Side-chain swaps in a minibinder against an Alteromonas DUF4488 domain-containing protein

The target was a DUF4488 domain-containing protein from Alteromonas, possibly a single domain of it.

Target sequence: MKRAFLTVITVSLILSSNYTIAKTLKSTEYEFIGHWSFSKAETIESFENSEMNEEEVHKFSKILKNQEIVISDGLYSVYPSRGNPIRTHFSLITPPDDEGCFVLQFEDTRIPLDIQQNTFCIREGKLLLPALKGAEEVYNRKL

Starting binder sequence: QDLLEIIRSMSISRLLLLYFNDDEDEEEEEEEIEAEEEGLSEEERRRRFVRVLVRRLARILSQ

Structure prediction before any mutation:
């Protein structure tokens, strides 16, 4: 009983601290924070070097329209070349590991729960979004 | 069938844009999505999510 009560209080304090840490995320300068511009050429090269076949690469190339991603303090924003931007809040649940990969928990009740947790990587100064069969969408930092 | 496989392979950023922002869809459909989300169970939300994605993806690939 006493240990369970103490555990609940400790978890609450940690969550409050985590919220404060997340609110200052921008000020700690994680490399993934910034403005990222889609690179179609590098993405197609990644797809061609993956387990995707030529038909799959062709079909996905029709979907891979130009877009930009802005990752800021708790906000993930997608800017299409045409149409309105989409913004969703997130928490960082796994910081970048030795391979530069990190996990964001999206907090968007408009979409299914099972797609809220997403893995991304930073490698050689590029933002990488996993796709099919070991392929990645490649983004370069803008500015 | 093929469309479902493509959807499972898309990045979250592509799924978000495809679901929320298809320039060829009327405002009417976007308003419907927002209104219906207020009352949906998780299972109903998944079904609508997939249905919208399949329809919009089929349109893109038919071009």
């Amino acid at each position: 009983m006493k240990r369970a009560f103490l555990t609940v209080i400790t978890v609450s304090l940690i969550l409050s601290s985590n919220y404060t840490i997340a609110k200052t995320l921008k000020s700690t300068e994680y490399e993934f924070i910034g403005h990222w511009s889609f690179s179609k050429a590098e993405t197609i090269e990644s797809f061609e070097n993956s387990e995707m076949n030529e038909e799959e690469v062709h079909k996905f190339s029709k979907i891979l329209k130009n877009q930009e991603i802005v990752i800021s303090d708790g906000l993930y924003s997608v800017y299409p070349s045409r149409g309105n931007p989409i913004r969703t809040h997130f928490s960082l649940i796994t910081p970048p590991d030795d391979e530069g990969c990190f996990v964001l928990q999206f907090e968007d009740t408009r979409i299914p729960l099972d797609i809220q947790q997403n893995t991304f990587c930073i490698r050689e100064g590029k933002l990488l979004l996993p796709a099919l069969k070991g392929a990645e969408e490649v983004y370069n930092r803008k500015l | 069938q093929d469309l479902l496989e493509i959807i499972r392979s898309m990045s979250i950023s592509r799924l978000l844009l495809l679901y929320f922002n298809d320039d060829e869809d009327e405002e009417e459909e976007e308003e419907e999505i927002e209104a219906e989300e207020e009352g949906l169970s998780e299972e109903e939300r998944r079904r609508r999510f997939v249905r919208v994605l399949v329809r919009r993806l089929a349109r893109i690939l038919s071009q």

All structures and binding outcomes described here were computed, and none was measured.

Round 1 made the swaps S9K, R45Y and L57M in the starting binder, and predicted affinity decreased sharply. Binder S9 had rested against target L132 and binder L57 against target I63, while binder R45 had hydrogen-bonded to the backbone of target T109 and leaned on I111. The variant could not be placed reliably, so contacts did not explain the decline. The starting design remained the baseline.

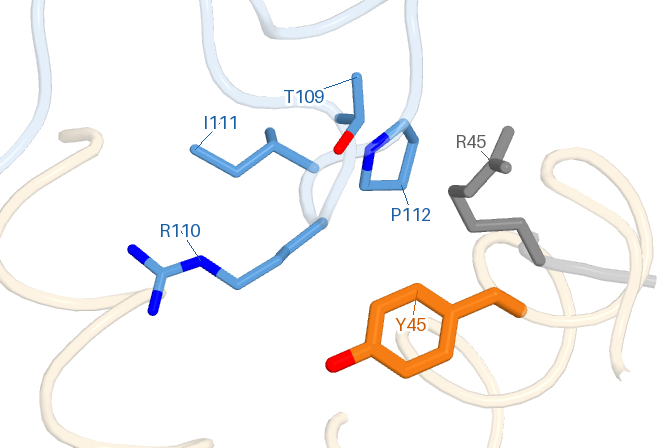
Binder swap R45Y, with the old side chain in gray, the new one in orange, and target T109, R110, I111 and P112 in blue. Here and below, any dashes link polar atoms that lie close in one sampled model; the text goes by what most predictions agree on, which may be fewer bonds.

Round 2 tried R46Q, in the binder's fourth helix, and the design was superior by the score. The arginine had lain against target P112 and formed a salt bridge with D114. Glutamine gave up that bridge but kept target P112, added I111 and hydrogen-bonded to the T109 backbone. Its shorter, neutral side chain probably fitted this loop more closely. Among other shifts, binder S11 traded a hydrogen bond to target E137 for a backbone pairing with target P130. R46Q entered the baseline.

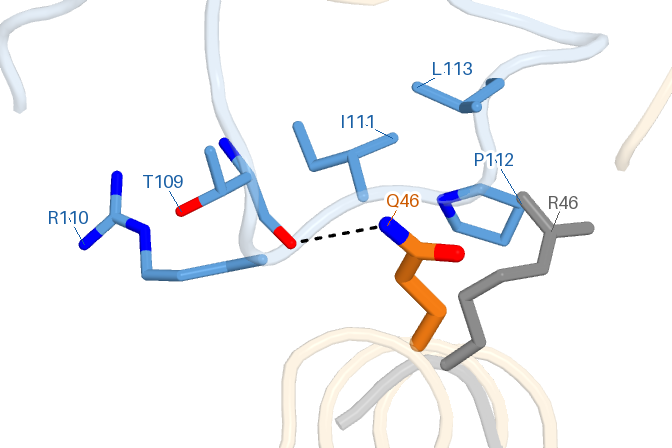
R46Q beside target T109, I111 and P112, with the old binder laid onto the new pose.

Round 3 combined S9V, L17F and L61I, which proved far inferior by the score. Binder V9 still met target L132, and binder I61 met target K59 and F60, as the baseline's leucine did. In the second helix, binder F17 kept target K65 and P80 but lost Q67, and binder N21 lost its hydrogen bonds to target K65 and R82. The bulky ring may have disturbed that polar network, though it was not tested alone. The swaps were dropped.

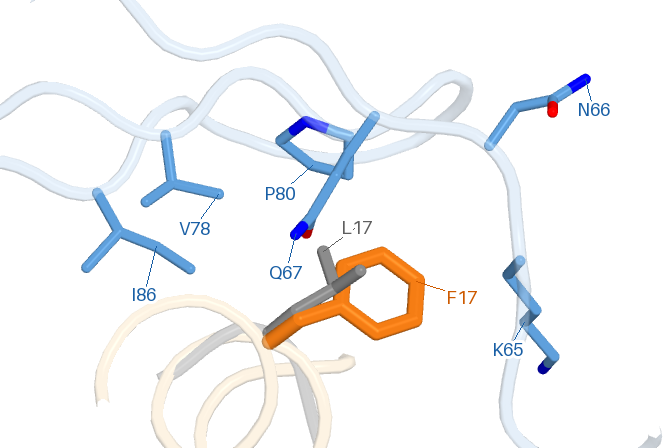
L17F among target K65, Q67, V78 and P80.

In round 4, I12V, F20L and R47E left predicted affinity about level. Binder V12 retained target F106, I111 and the backbone hydrogen bond to N118, and also reached Q116. Binder L20 stayed on target I86 but let go of R110, which binder F49 picked up, perhaps in compensation. Binder position 47 had no lasting partner before or after. The baseline stood.

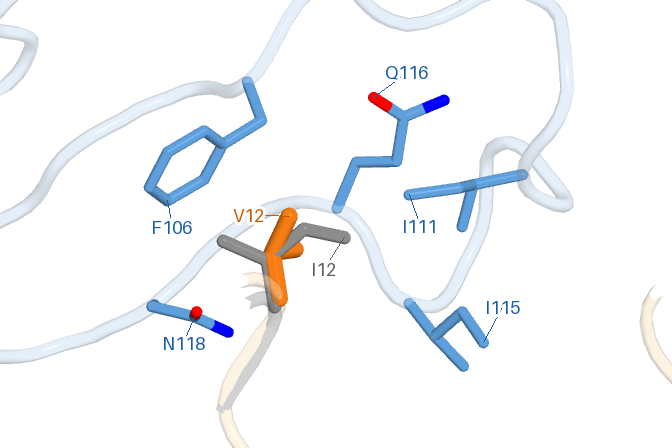
I12V near target F106, I111, Q116 and N118.

Round 5 introduced R8M, L17T and D23Y, and predicted affinity decreased. Binder M8 lost the arginine's faint contact with target I115. Binder T17 hydrogen-bonded to target Q67 and kept P80 but left K65. Binder D23 had formed salt bridges with target K65 and R82, whereas tyrosine only lay against R82. Losing an acid beside these basic residues was a plausible cost, but the whole binder also shifted, which blurred the cause. Nothing was kept.

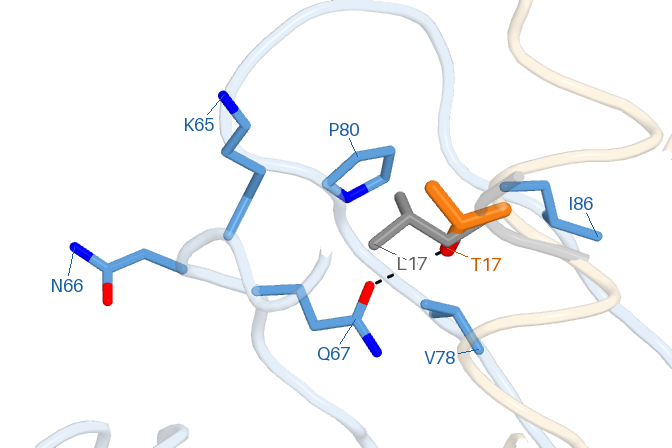
L17T with target K65, Q67 and P80.

Round 6 brought L17N, R45S and L61D, and the result was far inferior by the score. Binder N17 hydrogen-bonded to target Q67 but lacked the leucine's nonpolar contacts. Binder D61 no longer covered target K59 and F60, making only a backbone hydrogen bond to K59. Binder position 45 was marginal with either residue. Replacing both leucines with polar residues likely removed useful hydrophobic burial, and the baseline was retained.

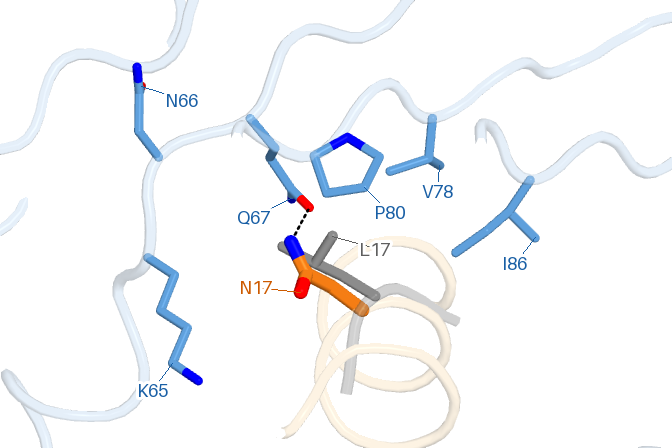
L17N alongside target K65, Q67, V78 and P80.

With S9Q, M10L and D22P in round 7, predicted affinity increased. At the end of the first helix, binder Q9 kept target L132 and was long enough to hydrogen-bond to the K133 backbone. Binder L10 held target I63, as methionine had, and added L132. Binder position 22 only grazed target K65 either way, though proline may have stiffened that binder loop. The credit could not be divided, and all three swaps joined R46Q in the baseline.

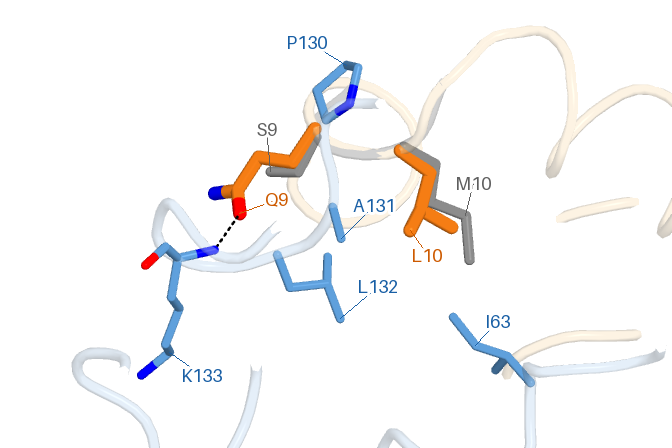
S9Q and M10L next to target I63, L132 and K133.

Round 8 tested I12V alone, and the design was comparable by the score. At the start of the binder's second helix, valine kept target F106 and the backbone hydrogen bond to N118, while exchanging close contact with I111 and N118 for Q116. The extra carbon of isoleucine seemed dispensable, but I12 stayed in the baseline.

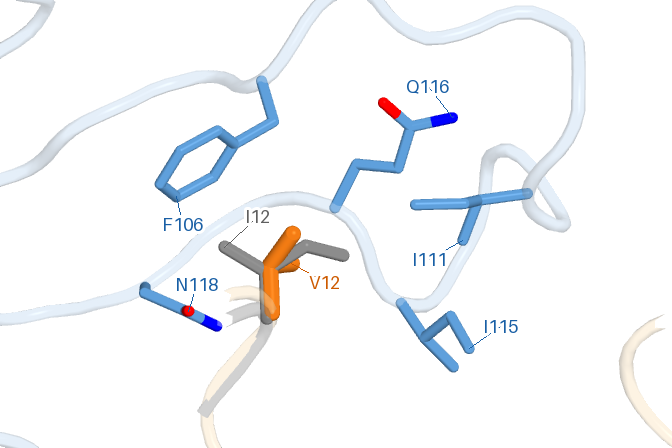
I12V with target F106, I111, Q116 and N118.

Round 9 made the swap R8K in the first helix, with essentially no change in predicted affinity. Arginine and lysine each just brushed target I115. Preserving the charge at such a peripheral site presumably altered little that the target could sense. The swap was not adopted.

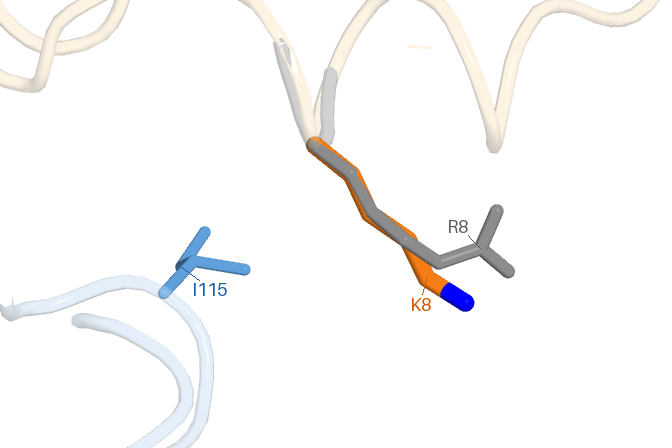
R8K beside target I115.

Round 10 took R47E by itself and came out about even by the score. Neither residue at this fourth-helix position engaged the target steadily, which probably explained why reversing the charge was tolerated. Binder I12 gained a contact with target Q116 without evident benefit, and the baseline was unchanged.

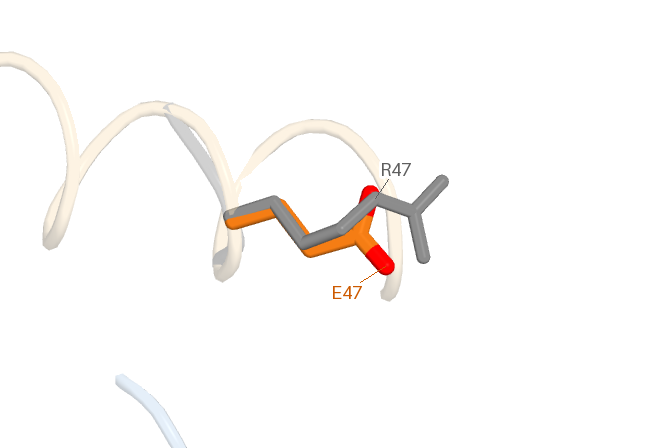
R47E, with no target residue near enough to be drawn.

Round 11 grouped I12V, L17V and E42D, and predicted affinity held roughly steady. Binder V12 behaved as in round 8, and binder D42 sat against target T109 as glutamate had. Binder V17 kept target K65 and Q67 but fell short of P80, while binder R14 lost a hydrogen bond to the target I63 backbone. A smaller aliphatic residue apparently sufficed at binder position 17. None of the swaps was carried forward.

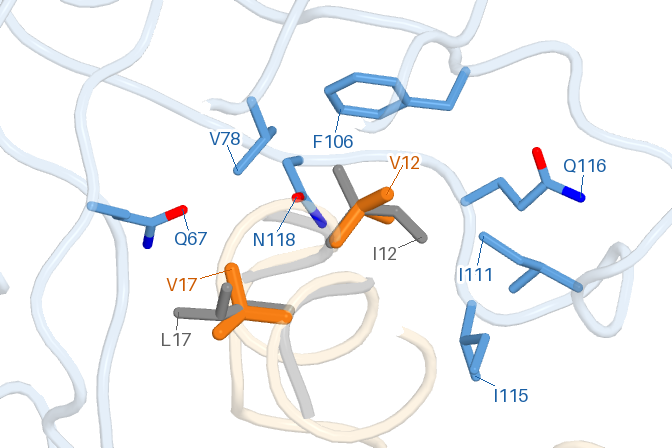
I12V and L17V with target Q67, V78, F106 and N118.

Round 12 placed L18K in the second helix, and predicted affinity decreased steeply. The leucine had made only glancing contact with target I63, yet with lysine no dependable binding arrangement emerged. So slight a contact did not account for the loss. The leucine may have supported the binder's own fold, or a charge may have been hard to bury there. L18 stayed.

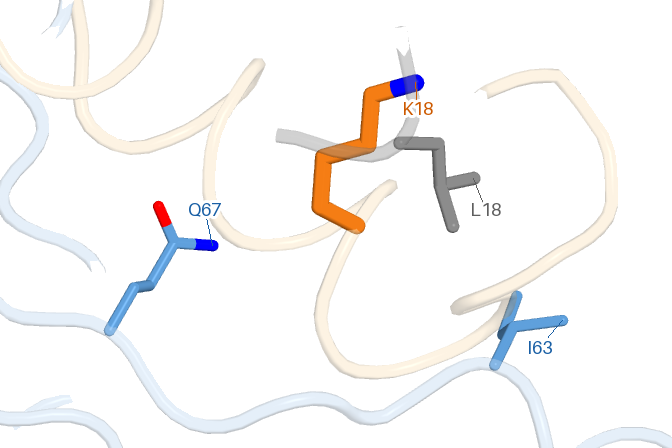
L18K near target I63 and Q67, with the variant laid onto the earlier design's pose.

Round 13 applied Q9Y, S11M and Q46D, giving a design far inferior by the score. In the baseline, binder Q9 and Q46 had hydrogen-bonded to the backbones of target K133 and T109, respectively, and binder S11 had nestled against target L129 and P130. The variant's placement was too uncertain to assign new contacts. Methionine may have crowded the serine's site, and aspartate lacked glutamine's hydrogen-bond donor, but neither effect was isolated. All three were discarded.

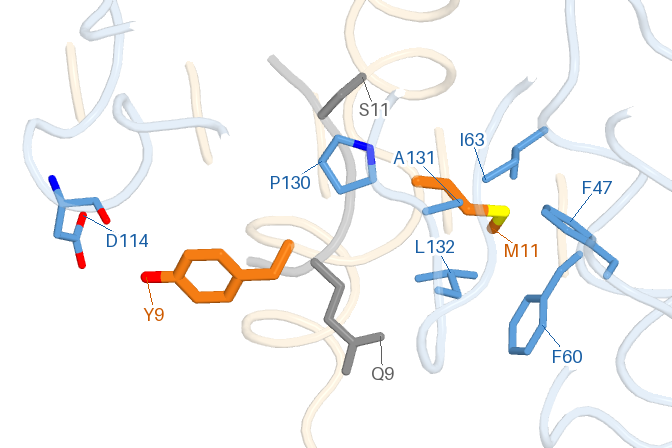
S11M and Q9Y near target I63, P130 and L132, with the variant laid onto the earlier design's pose.

In round 14, I12V, L17V and N21E produced no clear change in predicted affinity. The valines repeated their round 11 contacts. Binder E21 lost the asparagine's side-chain hydrogen bonds to target K65 and R82, but kept its backbone bond to K65 and lay along P80 and R82. An acid near those basic residues may have offset the loss. The baseline carried on as before.

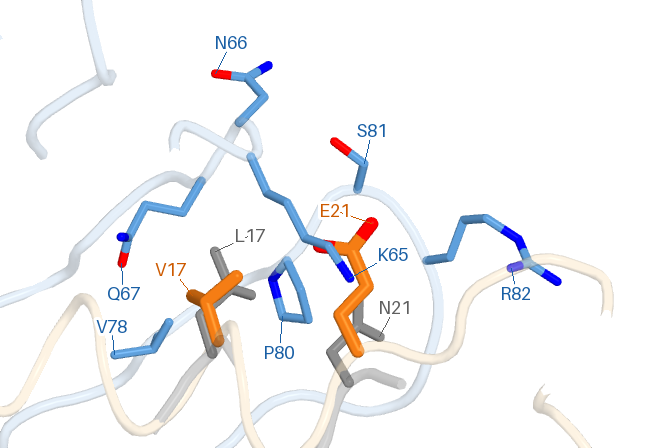
N21E and L17V among target K65, Q67, P80 and R82.

Round 15 tried I7F in the first helix, which was on a par with the baseline by the score. Phenylalanine settled against target I115, which isoleucine had scarcely reached, and binder L17 gained target V78. Extra contact at this edge seemed to be worth little, and the swap was left out.

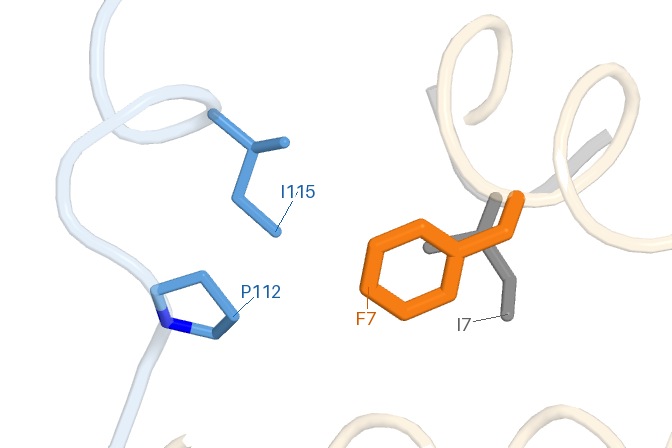
I7F next to target P112 and I115.

Round 16 combined S13M, L18E and L61F, and predicted affinity decreased greatly. Binder S13 had hydrogen-bonded to target Q67 and Y76, binder L18 had skimmed target I63, and binder L61 had covered target K59 and F60. No trustworthy complex was obtained for the variant. A charge at binder position 18 echoed round 12, although losing the serine hydroxyl or adding bulk could also have contributed. The swaps were rejected.

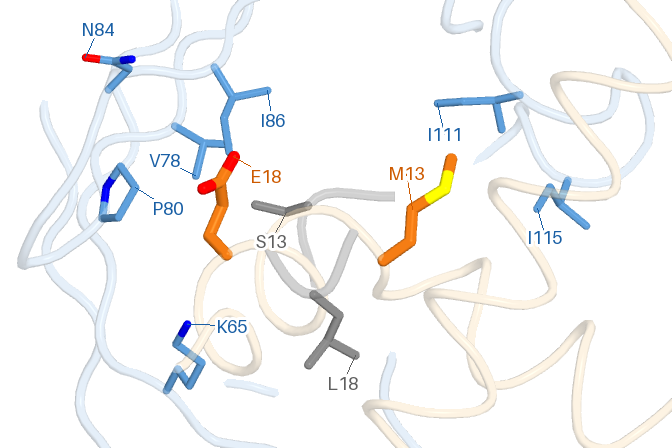
S13M and L18E with target K65, V78, P80 and I86, the variant laid onto the earlier design's pose.

Round 17 made the swap I12N, and the design was about equal by the score. Asparagine lost target I111 but stayed against F106 and N118, kept the backbone bond to N118, and added a hydrogen bond to the I115 backbone. That bond may have paid for the lost hydrophobic surface. The baseline kept isoleucine.

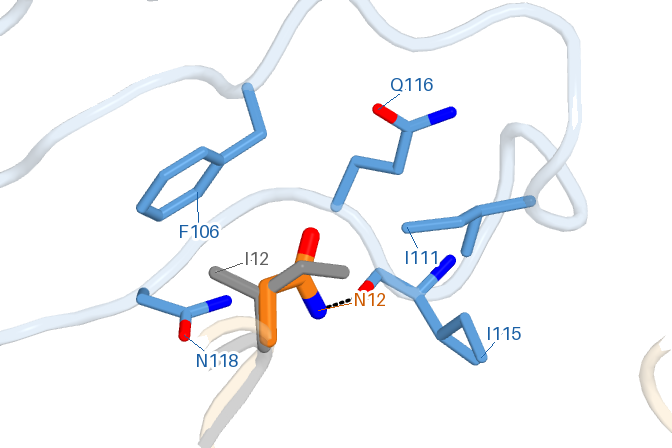
I12N surrounded by target F106, I111, I115 and N118.

The best design overall was the baseline set in round 7, carrying S9Q, M10L, D22P and R46Q. It was far superior to the starting design by the score, and its interface was predicted with confidence.

Final binder sequence: QDLLEIIRQLSISRLLLLYFNPDEDEEEEEEEIEAEEEGLSEEERQRRFVRVLVRRLARILSQ

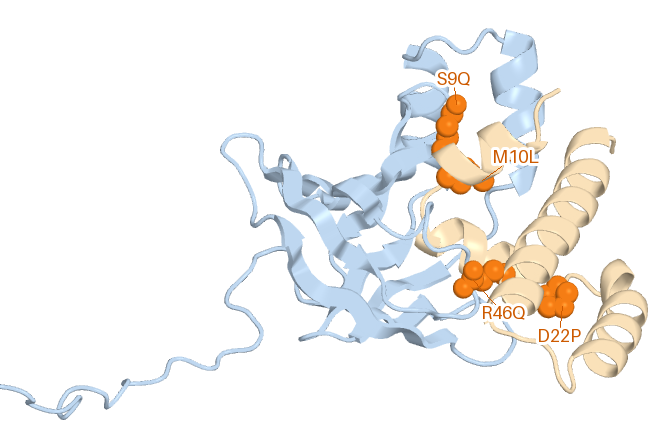
The whole final complex, with the target in pale blue, the binder in pale orange and side chains that differ from the start as orange spheres.

The predictions favored an interface centered on the binder's second helix and the loop before it. Small polar residues sat in the middle, with binder S11 against target P130 and binder S13 bonded to target Q67 and Y76, while binder R14 paired with target E137. Nonpolar side chains surrounded them: binder L10 on target I63 and L132, binder L16 and F20 on target I86, binder F49 on target I111 and P112, and binder L61 on target K59 and F60. Binder R14, L16 and F49 were never varied, so their roles rested on modelled contacts alone. On the flanks, the predictions favored glutamines that reached the target's backbone, clearly at binder position 46 and, together with L10 and P22, at position 9.

Binder position 17 fared best with leucine or valine, position 12 accepted isoleucine, valine or asparagine, and the swaps tried at 7, 8 and 47 made little difference. The clearest thing to avoid for predicted affinity was a charge in place of binder L18. With less certainty, because the swaps came in groups, the predictions also disfavored aromatic or polar residues at binder position 17, methionine at 11 or 13, aspartate at 46, loss of the acid at 23, and replacement of L61.